The target is a putative addiction module antidote protein from Chlamydiota: MTKKHRKFTQLLDEYLKDEQFAADFLSQALEEEDFSTFLLSLKDIIRVHGSVKSVAEKAHISRSTIYNLFSENSNPELKTILTLLHAIGYELRVTKKTEAAA

The starting binder is a nanobody, numbered sequentially along its chain like the target: QVQLVESGGGLVQAGGSLRLSCAVSGRASGNRAPGWFRQAPGKEREFVATISWRGGPELYADSVKGRFTISRDTAKNMVFLQMNSLKIEDTALYYCAVDGGGGGLEAILRNEKLYWGQGTQVTVSS

In silico complex, binder last:
Amino acid sequence: MTKKHRKFTQLLDEYLKDEQFAADFLSQALEEEDFSTFLLSLKDIIRVHGSVKSVAEKAHISRSTIYNLFSENSNPELKTILTLLHAIGYELRVTKKTEAAA
Amino acid sequence: QVQLVESGGGLVQAGGSLRLSCAVSGRASGNRAPGWFRQAPGKEREFVATISWRGGPELYADSVKGRFTISRDTAKNMVFLQMNSLKIEDTALYYCAVDGGGGGLEAILRNEKLYWGQGTQVTVSS
């Protein structure tokens, strides 16, 4: 902790304090091949912008439900993900892809 | 297999600039987050910069913010690091890396399941 060099978590947490950066970060994570990447990113954003207690209260779900979502093999329902996002002030939008991959 | 080949290193005076390039090839190389790392003599390899696949968020180590810019050309599968206002402490072997496991920016930042190049030397003199 006393070293001048930052650990990865400390660097990322400072970037995630910017709400637009956090939204962009989470959006890119959702596009990754491994869905657990999105869940990990969501956990990081909850850590920086809220607390598990406050999110659980707003979402009307137990804290243990939130902790279980971040296990490596978790496959939560989309409804649960949307509820969590709304509790922390984010939303998902569906857009039609307009450009073919080259 | 993914192959990464860095180029553009060399000797430069403090205050100068260099641009590093990384050519990425192989079967599983497309649409994966890239990054730059560096290792100075006697030190551990450290994170320098990463950029999302689609041009979203960029992250930089504090020591290089404002001086270095990562970029990519997805059509050519190239990654670049523009290094300006170089300091003696920037002297290091610079490595290109690419996410091999689909973890994206998290994988780069956590240094997990990455493919690596052999590195290109940057030496900054006074």
């Amino acid at each position: 902790m006393t070293k001048k060099h930052r650990k990865f978590t400390q660097l990322l947490d400072e970037y995630l304090k910017d709400e637009q950066f956090a939204a962009d970060f989470l959006s890119q994570a959702l596009e990754e091949e491994d869905f657990s990447t999105f869940l990990l990113s969501l956990k990081d954003i909850i850590r920086v912008h809220g607390s598990v207690k406050s999110v659980a209260e707003k979402a009307h779900i137990s804290r243990s439900t939130i902790y279980n979502l971040f296990s490596e093999n978790s496959n939560p329902e989309l409804k649960t993900i949307l509820t969590l996002l709304h509790a922390i002030g984010y939303e998902l939008r569906v857009t039609k892809k307009t450009e073919a991959a080259a | 297999q993914v192959q990464l080949v860095e180029s553009g290193g060399g000797l430069v005076q403090a205050g100068g600039s260099l641009r590093l390039s990384c050519a990425v090839s192989g079967r599983a190389s497309g649409n994966r987050a890239p990054g730059w790392f560096r290792q100075a003599p006697g030190k551990e390899r450290e994170f320098v910069a990463t950029i999302s696949w689609r041009g979203g968020p960029e992250l930089y180590a504090d020591s290089v913010k404002g001086r270095f810019t990562i970029s990519r050309d997805t059509a050519k599968n190239m990654v670049f690091l523009q290094m300006n206002s170089l300091k003696i402490e920037d002297t290091a072997l610079y490595y290109c890396a690419v996410d091999g496991g689909g973890g994206g920016l998290e994988a780069i930042l956590r240094n997990e399941k990455l493919y690596w190049g052999q590195g290109t030397q940057v030496t900054v003199s006074s």

The target site is mostly helical. It combines hydrophobic residues, including Phe8, Leu12, Tyr15, Phe21, Phe25 and Leu40, with polar ones such as Gln28, Ser41 and Asp44, and an acidic stretch from Glu31 to Asp34. All structures and changes in binding are predicted, not measured. Each variant is compared with its parent, the best design so far.

## Variant 1: P57I and E106Y

This pair is predicted to bind better than the starting design. In CDR2, Ile57 keeps proline's contacts with target Phe21, Asp24 and Gln28 and adds Phe25. In CDR3, Glu106 sits near the like charge of target Asp44. Tyr106 instead hydrogen-bonds to Asp44 and the backbone of Leu40 and Ser41, and extends its packing to Leu12 and Thr37. Either mutation could contribute, and both pass into the new parent.

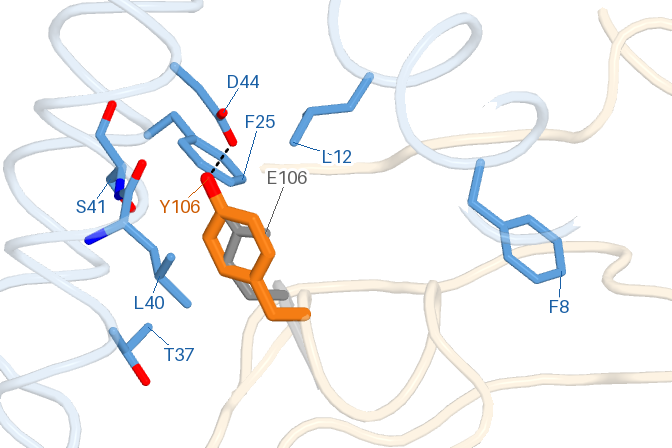
E106Y with target Leu12, Phe25, Leu40, Ser41 and Asp44, showing the old side chain in gray, the new in orange and the target in blue. These views use one predicted model apiece and draw its polar contacts as dashes; the text goes by what most predictions agree on, which may be fewer bonds.

## Variant 2: G102N and L109S

This variant is expected to bind more weakly than the parent. In CDR3, Asn102 rests against target Asp34, which glycine only grazes. Ser109 touches target Phe8 but gives up leucine's contact with Leu12. A small polar residue probably suits this hydrophobic surface poorly, although the pair alone cannot assign the loss.

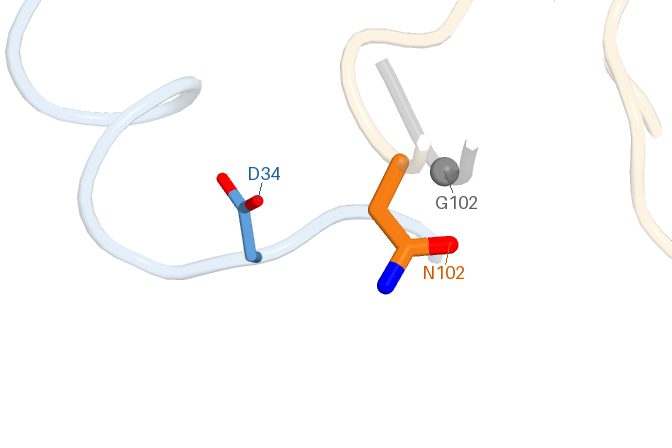
G102N beside target Asp34.

## Variant 3: R54I and Y106F

Together these mutations greatly reduce predicted binding. In CDR2, Ile54 lies against target Gln28, Glu31 and Glu32 but cannot keep arginine's salt bridge to Glu31. Phe106, lacking a hydroxyl, loses tyrosine's hydrogen bonds and contacts only target Phe21 and Phe25. The whole binder also shifts, and the two effects cannot be separated.

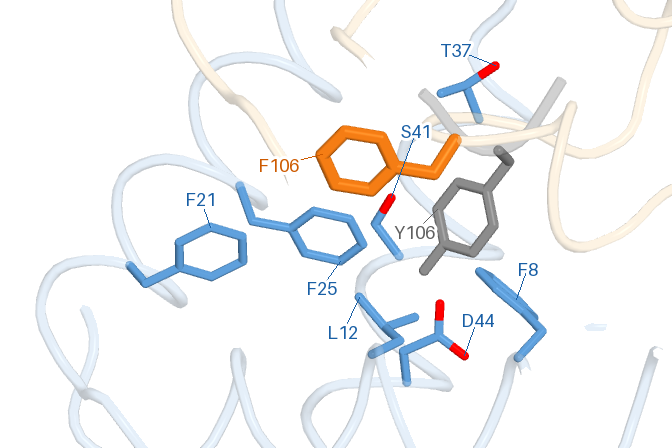
Y106F with target Phe21, Phe25, Ser41 and Asp44.

## Variant 4: G103Y

For predicted binding, G103Y is neutral. The backbone of CDR3 Gly103 hydrogen-bonds to target Thr37, whereas Tyr103 lies against Asp34. The new contact may simply offset the lost bond, and the parent is retained.

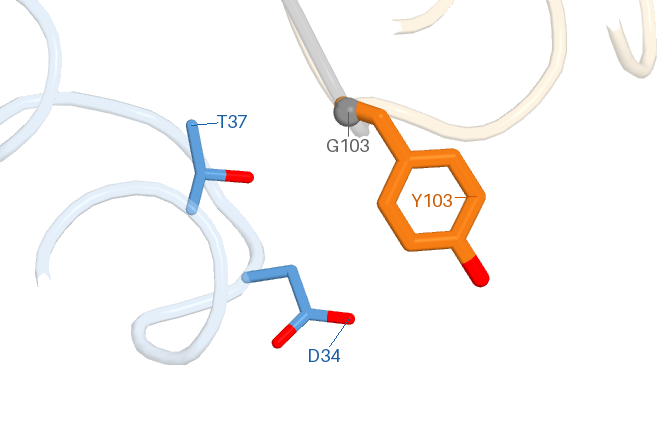
G103Y with target Asp34 and Thr37.

## Variant 5: Y106M

Y106M is unfavorable for predicted binding. Methionine still reaches target Leu12, Phe25 and Thr37, but loses the packing against Leu40 and Ser41 and all of tyrosine's hydrogen bonds. Hydrophobic contact appears to meet only part of this position's needs.

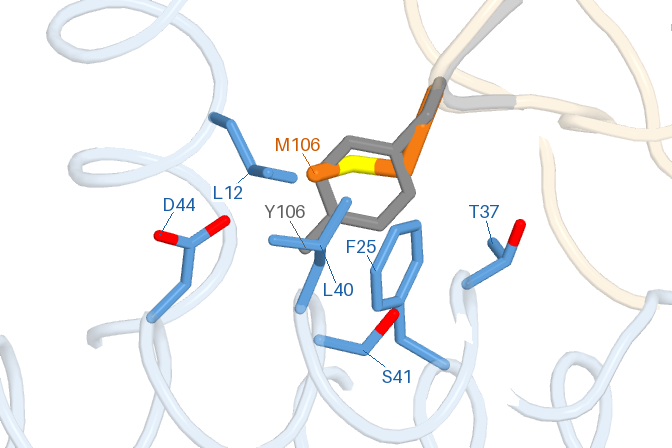
Y106M with target Leu12, Phe25, Thr37, Leu40, Ser41 and Asp44.

## Variant 6: E112Y

The computed result for E112Y is a loss relative to the parent. In CDR3, Glu112 only brushes target His5, and Tyr112 only brushes Asp34, so these contacts explain little. The cost may be indirect, since binder Tyr106 loses both hydrogen bonds to the target backbone.

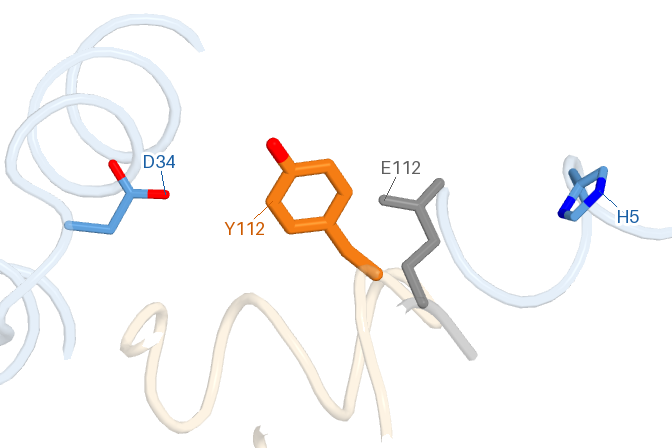
E112Y with target His5 and Asp34.

## Variant 7: Y106I

The Y106I variant is expected to bind less well than the parent. Isoleucine preserves packing with target Phe25, Thr37, Leu40 and Ser41, but misses Leu12 and has no group to hydrogen-bond with Asp44. As with methionine, the missing hydroxyl is a plausible cause.

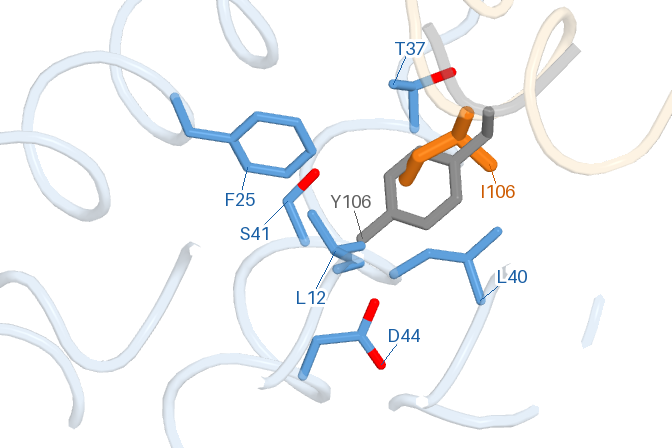
Y106I with target Leu12, Phe25, Thr37, Leu40, Ser41 and Asp44.

## Variant 8: L59Y

In the model, L59Y hurts binding severely. CDR2 Leu59 sits against target Tyr15 and Phe21, while Tyr59 keeps only Phe21. Nearby, binder Ile57 loses target Phe25. The larger ring may fit poorly and disturb the packing around it.

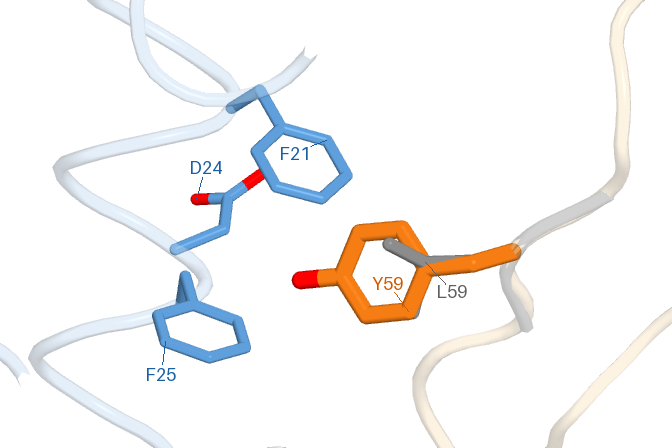
L59Y with target Phe21, Asp24 and Phe25, with the old binder laid onto the new pose.

## Variant 9: Y106P

For predicted binding, Y106P is highly detrimental. No reliable arrangement of the complex emerges, so new contacts cannot be described. Proline removes the ring and hydroxyl that engage the target, and its constrained backbone may also distort CDR3.

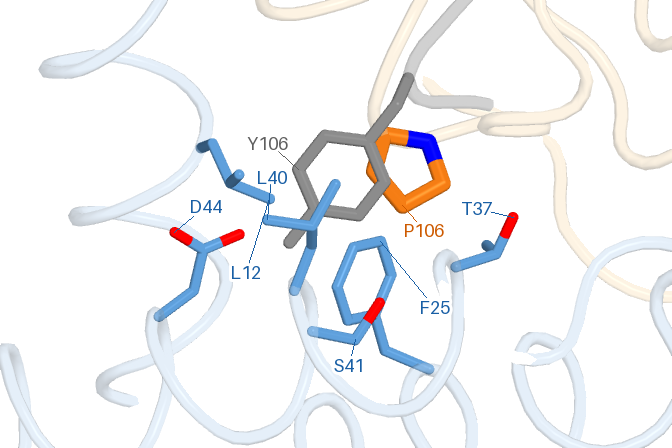
Y106P with target Leu12, Phe25, Thr37, Leu40, Ser41 and Asp44.

## Variant 10: L59E

L59E is strongly unfavorable for predicted binding. Glutamate still touches target Tyr15 and Phe21, but places a charge against their rings, and binder Ile57 loses target Phe21 and Phe25. Taken with L59Y, this suggests that the position needs both leucine's moderate size and its nonpolar character.

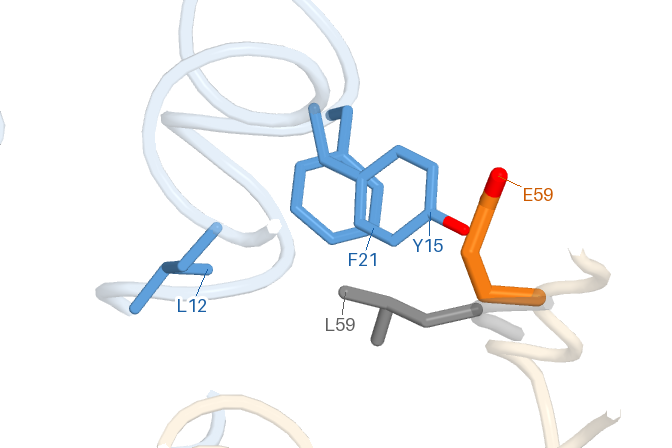
L59E with target Leu12, Tyr15 and Phe21.

## Variant 11: G102N

For G102N alone, the computed result is parity with the parent, which is retained. Unlike glycine, Asn102 packs against target Asp34 and makes a backbone hydrogen bond to Thr37. Binder Arg32 loses its salt bridge to target Glu33, perhaps offset by new CDR2 bonds to Glu32. This outcome points to L109S as the likely liability in variant 2.

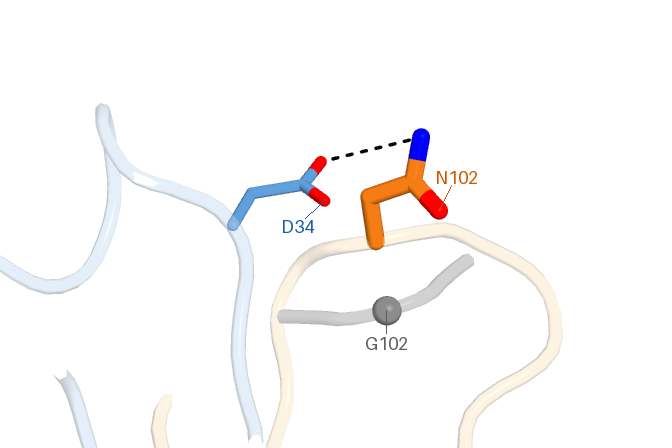
G102N beside target Asp34.

## Variant 12: G55R

The G55R variant is expected to bind more strongly than the parent. CDR2 Gly55 offers only a backbone hydrogen bond to target Gln28. Arg55 lies along Ser27, Gln28 and Glu31 and takes over the Glu31 salt bridge from binder Arg54. Since the bridge merely changes hands, the gain may come from added packing, including that of binder Ser52 and Leu105 against Gln28. This variant becomes the parent.

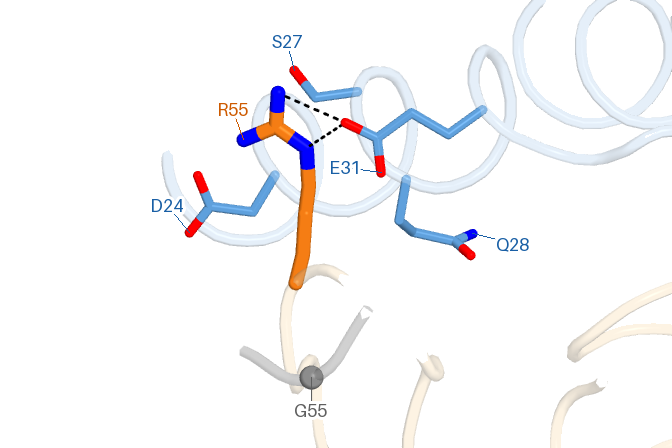
G55R with target Asp24, Ser27, Gln28 and Glu31, with the old binder laid onto the new pose.

## Variant 13: R32Y and R110G

This pair hurts binding in the model. In CDR1, Arg32 forms a salt bridge with target Glu33, whereas Tyr32 finds no lasting contact. In CDR3, Arg110 only skims target His5, Phe8 and Leu40, and glycine skims just Phe8. The salt bridge is the more obvious loss, but either mutation could matter.

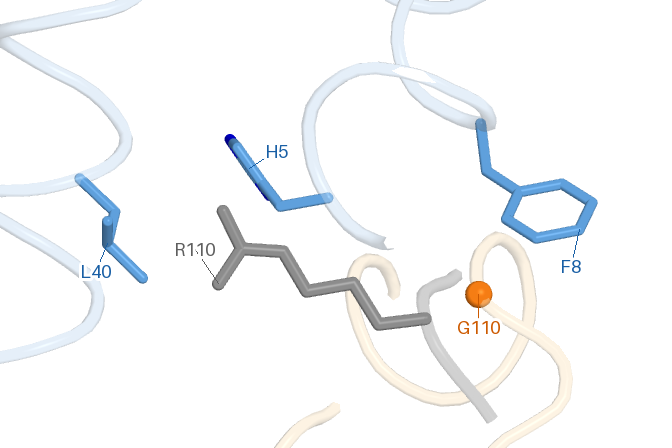
R110G with target His5, Phe8 and Leu40.

## Variant 14: R32Y

On its own, R32Y is detrimental to predicted binding. Tyrosine again makes no stable contact in place of the bridge to target Glu33, and binder Leu105 leaves target Gln28. A positive charge seems to suit this acidic loop, although variant 11 shows that losing the bridge need not always lower the prediction.

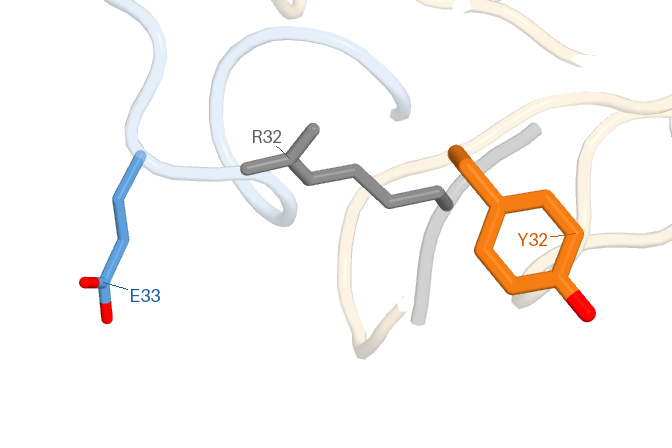
R32Y with target Glu33.

## Variant 15: R32Y and E58T

This combination is unfavorable for predicted binding. Tyr32 again lacks the bridge to target Glu33. At CDR2 position 58, glutamate and threonine alike make only glancing contact with target Tyr15 and Phe21. R32Y could account for the loss, leaving the effect of E58T unresolved.

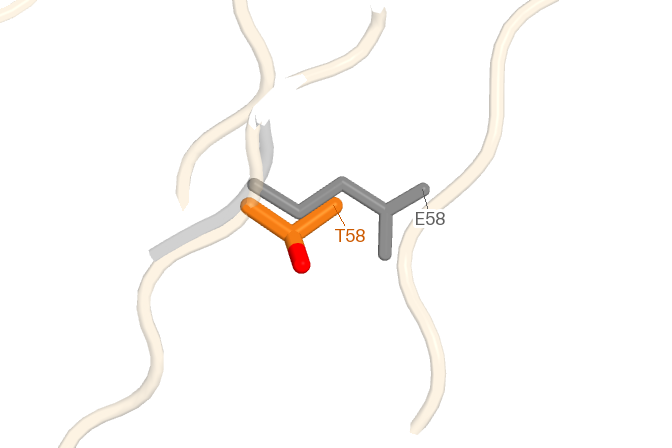
E58T, with no target residue close enough to be drawn.

## Variant 16: Y106G

The computed result for Y106G is a large loss relative to the parent. Glycine keeps no steady hold on the target, giving up both the packing from Leu12 to Ser41 and the hydrogen bonds to Ser41 and Asp44. The loss exceeds those of methionine and isoleucine, suggesting that filling this space matters alongside the polar bonds.

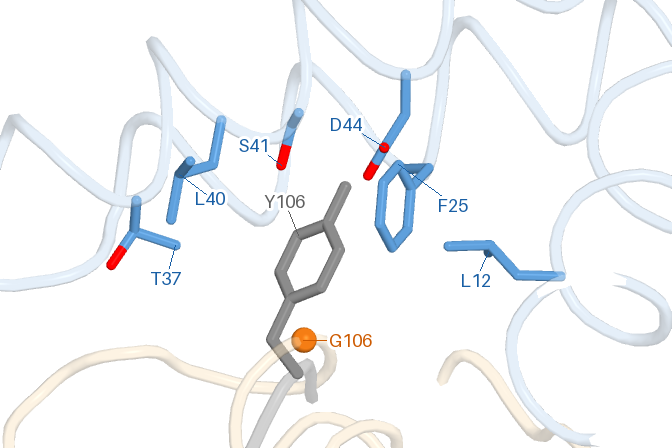
Y106G with target Leu12, Phe25, Thr37, Leu40, Ser41 and Asp44.

## What the target asks of a binder

The best design is variant 12, carrying G55R, P57I and E106Y: QVQLVESGGGLVQAGGSLRLSCAVSGRASGNRAPGWFRQAPGKEREFVATISWRRGIELYADSVKGRFTISRDTAKNMVFLQMNSLKIEDTALYYCAVDGGGGGLYAILRNEKLYWGQGTQVTVSS

It is predicted to bind better than the starting design, with moderate confidence in its modelled interface.

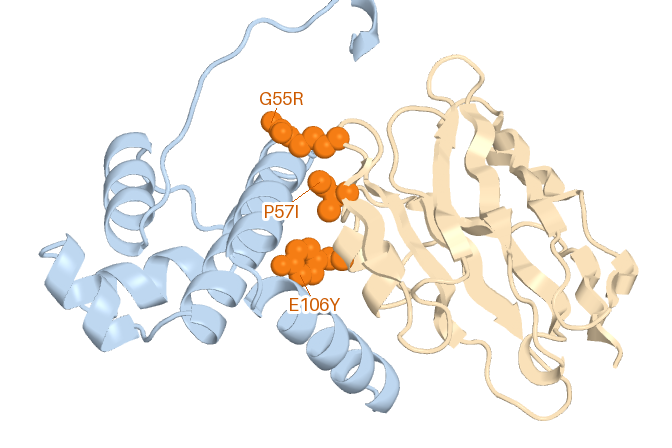
The final complex, with the target in pale blue, the binder in pale orange and side chains that differ from the start as orange spheres.

The predictions favor tyrosine at binder position 106, where a ring can pack against target Leu12, Phe25 and Leu40 while a hydroxyl reaches Asp44. They favor moderately sized aliphatic residues on the rest of the hydrophobic surface: Leu59 against target Tyr15 and Phe21, and probably Ile57 against Phe21 and Leu109 against Leu12, though these last two are changed only in pairs. Along the acidic edge they favor arginine, at binder position 55 for target Glu31 and at 32 for Glu33.

Binder positions 102 and 103 accept the larger residues tried without predicted benefit. The predictions argue against tyrosine or glutamate at 59, tyrosine at 32 or 112, and every replacement tried for Tyr106, with glycine and proline the most costly single substitutions there.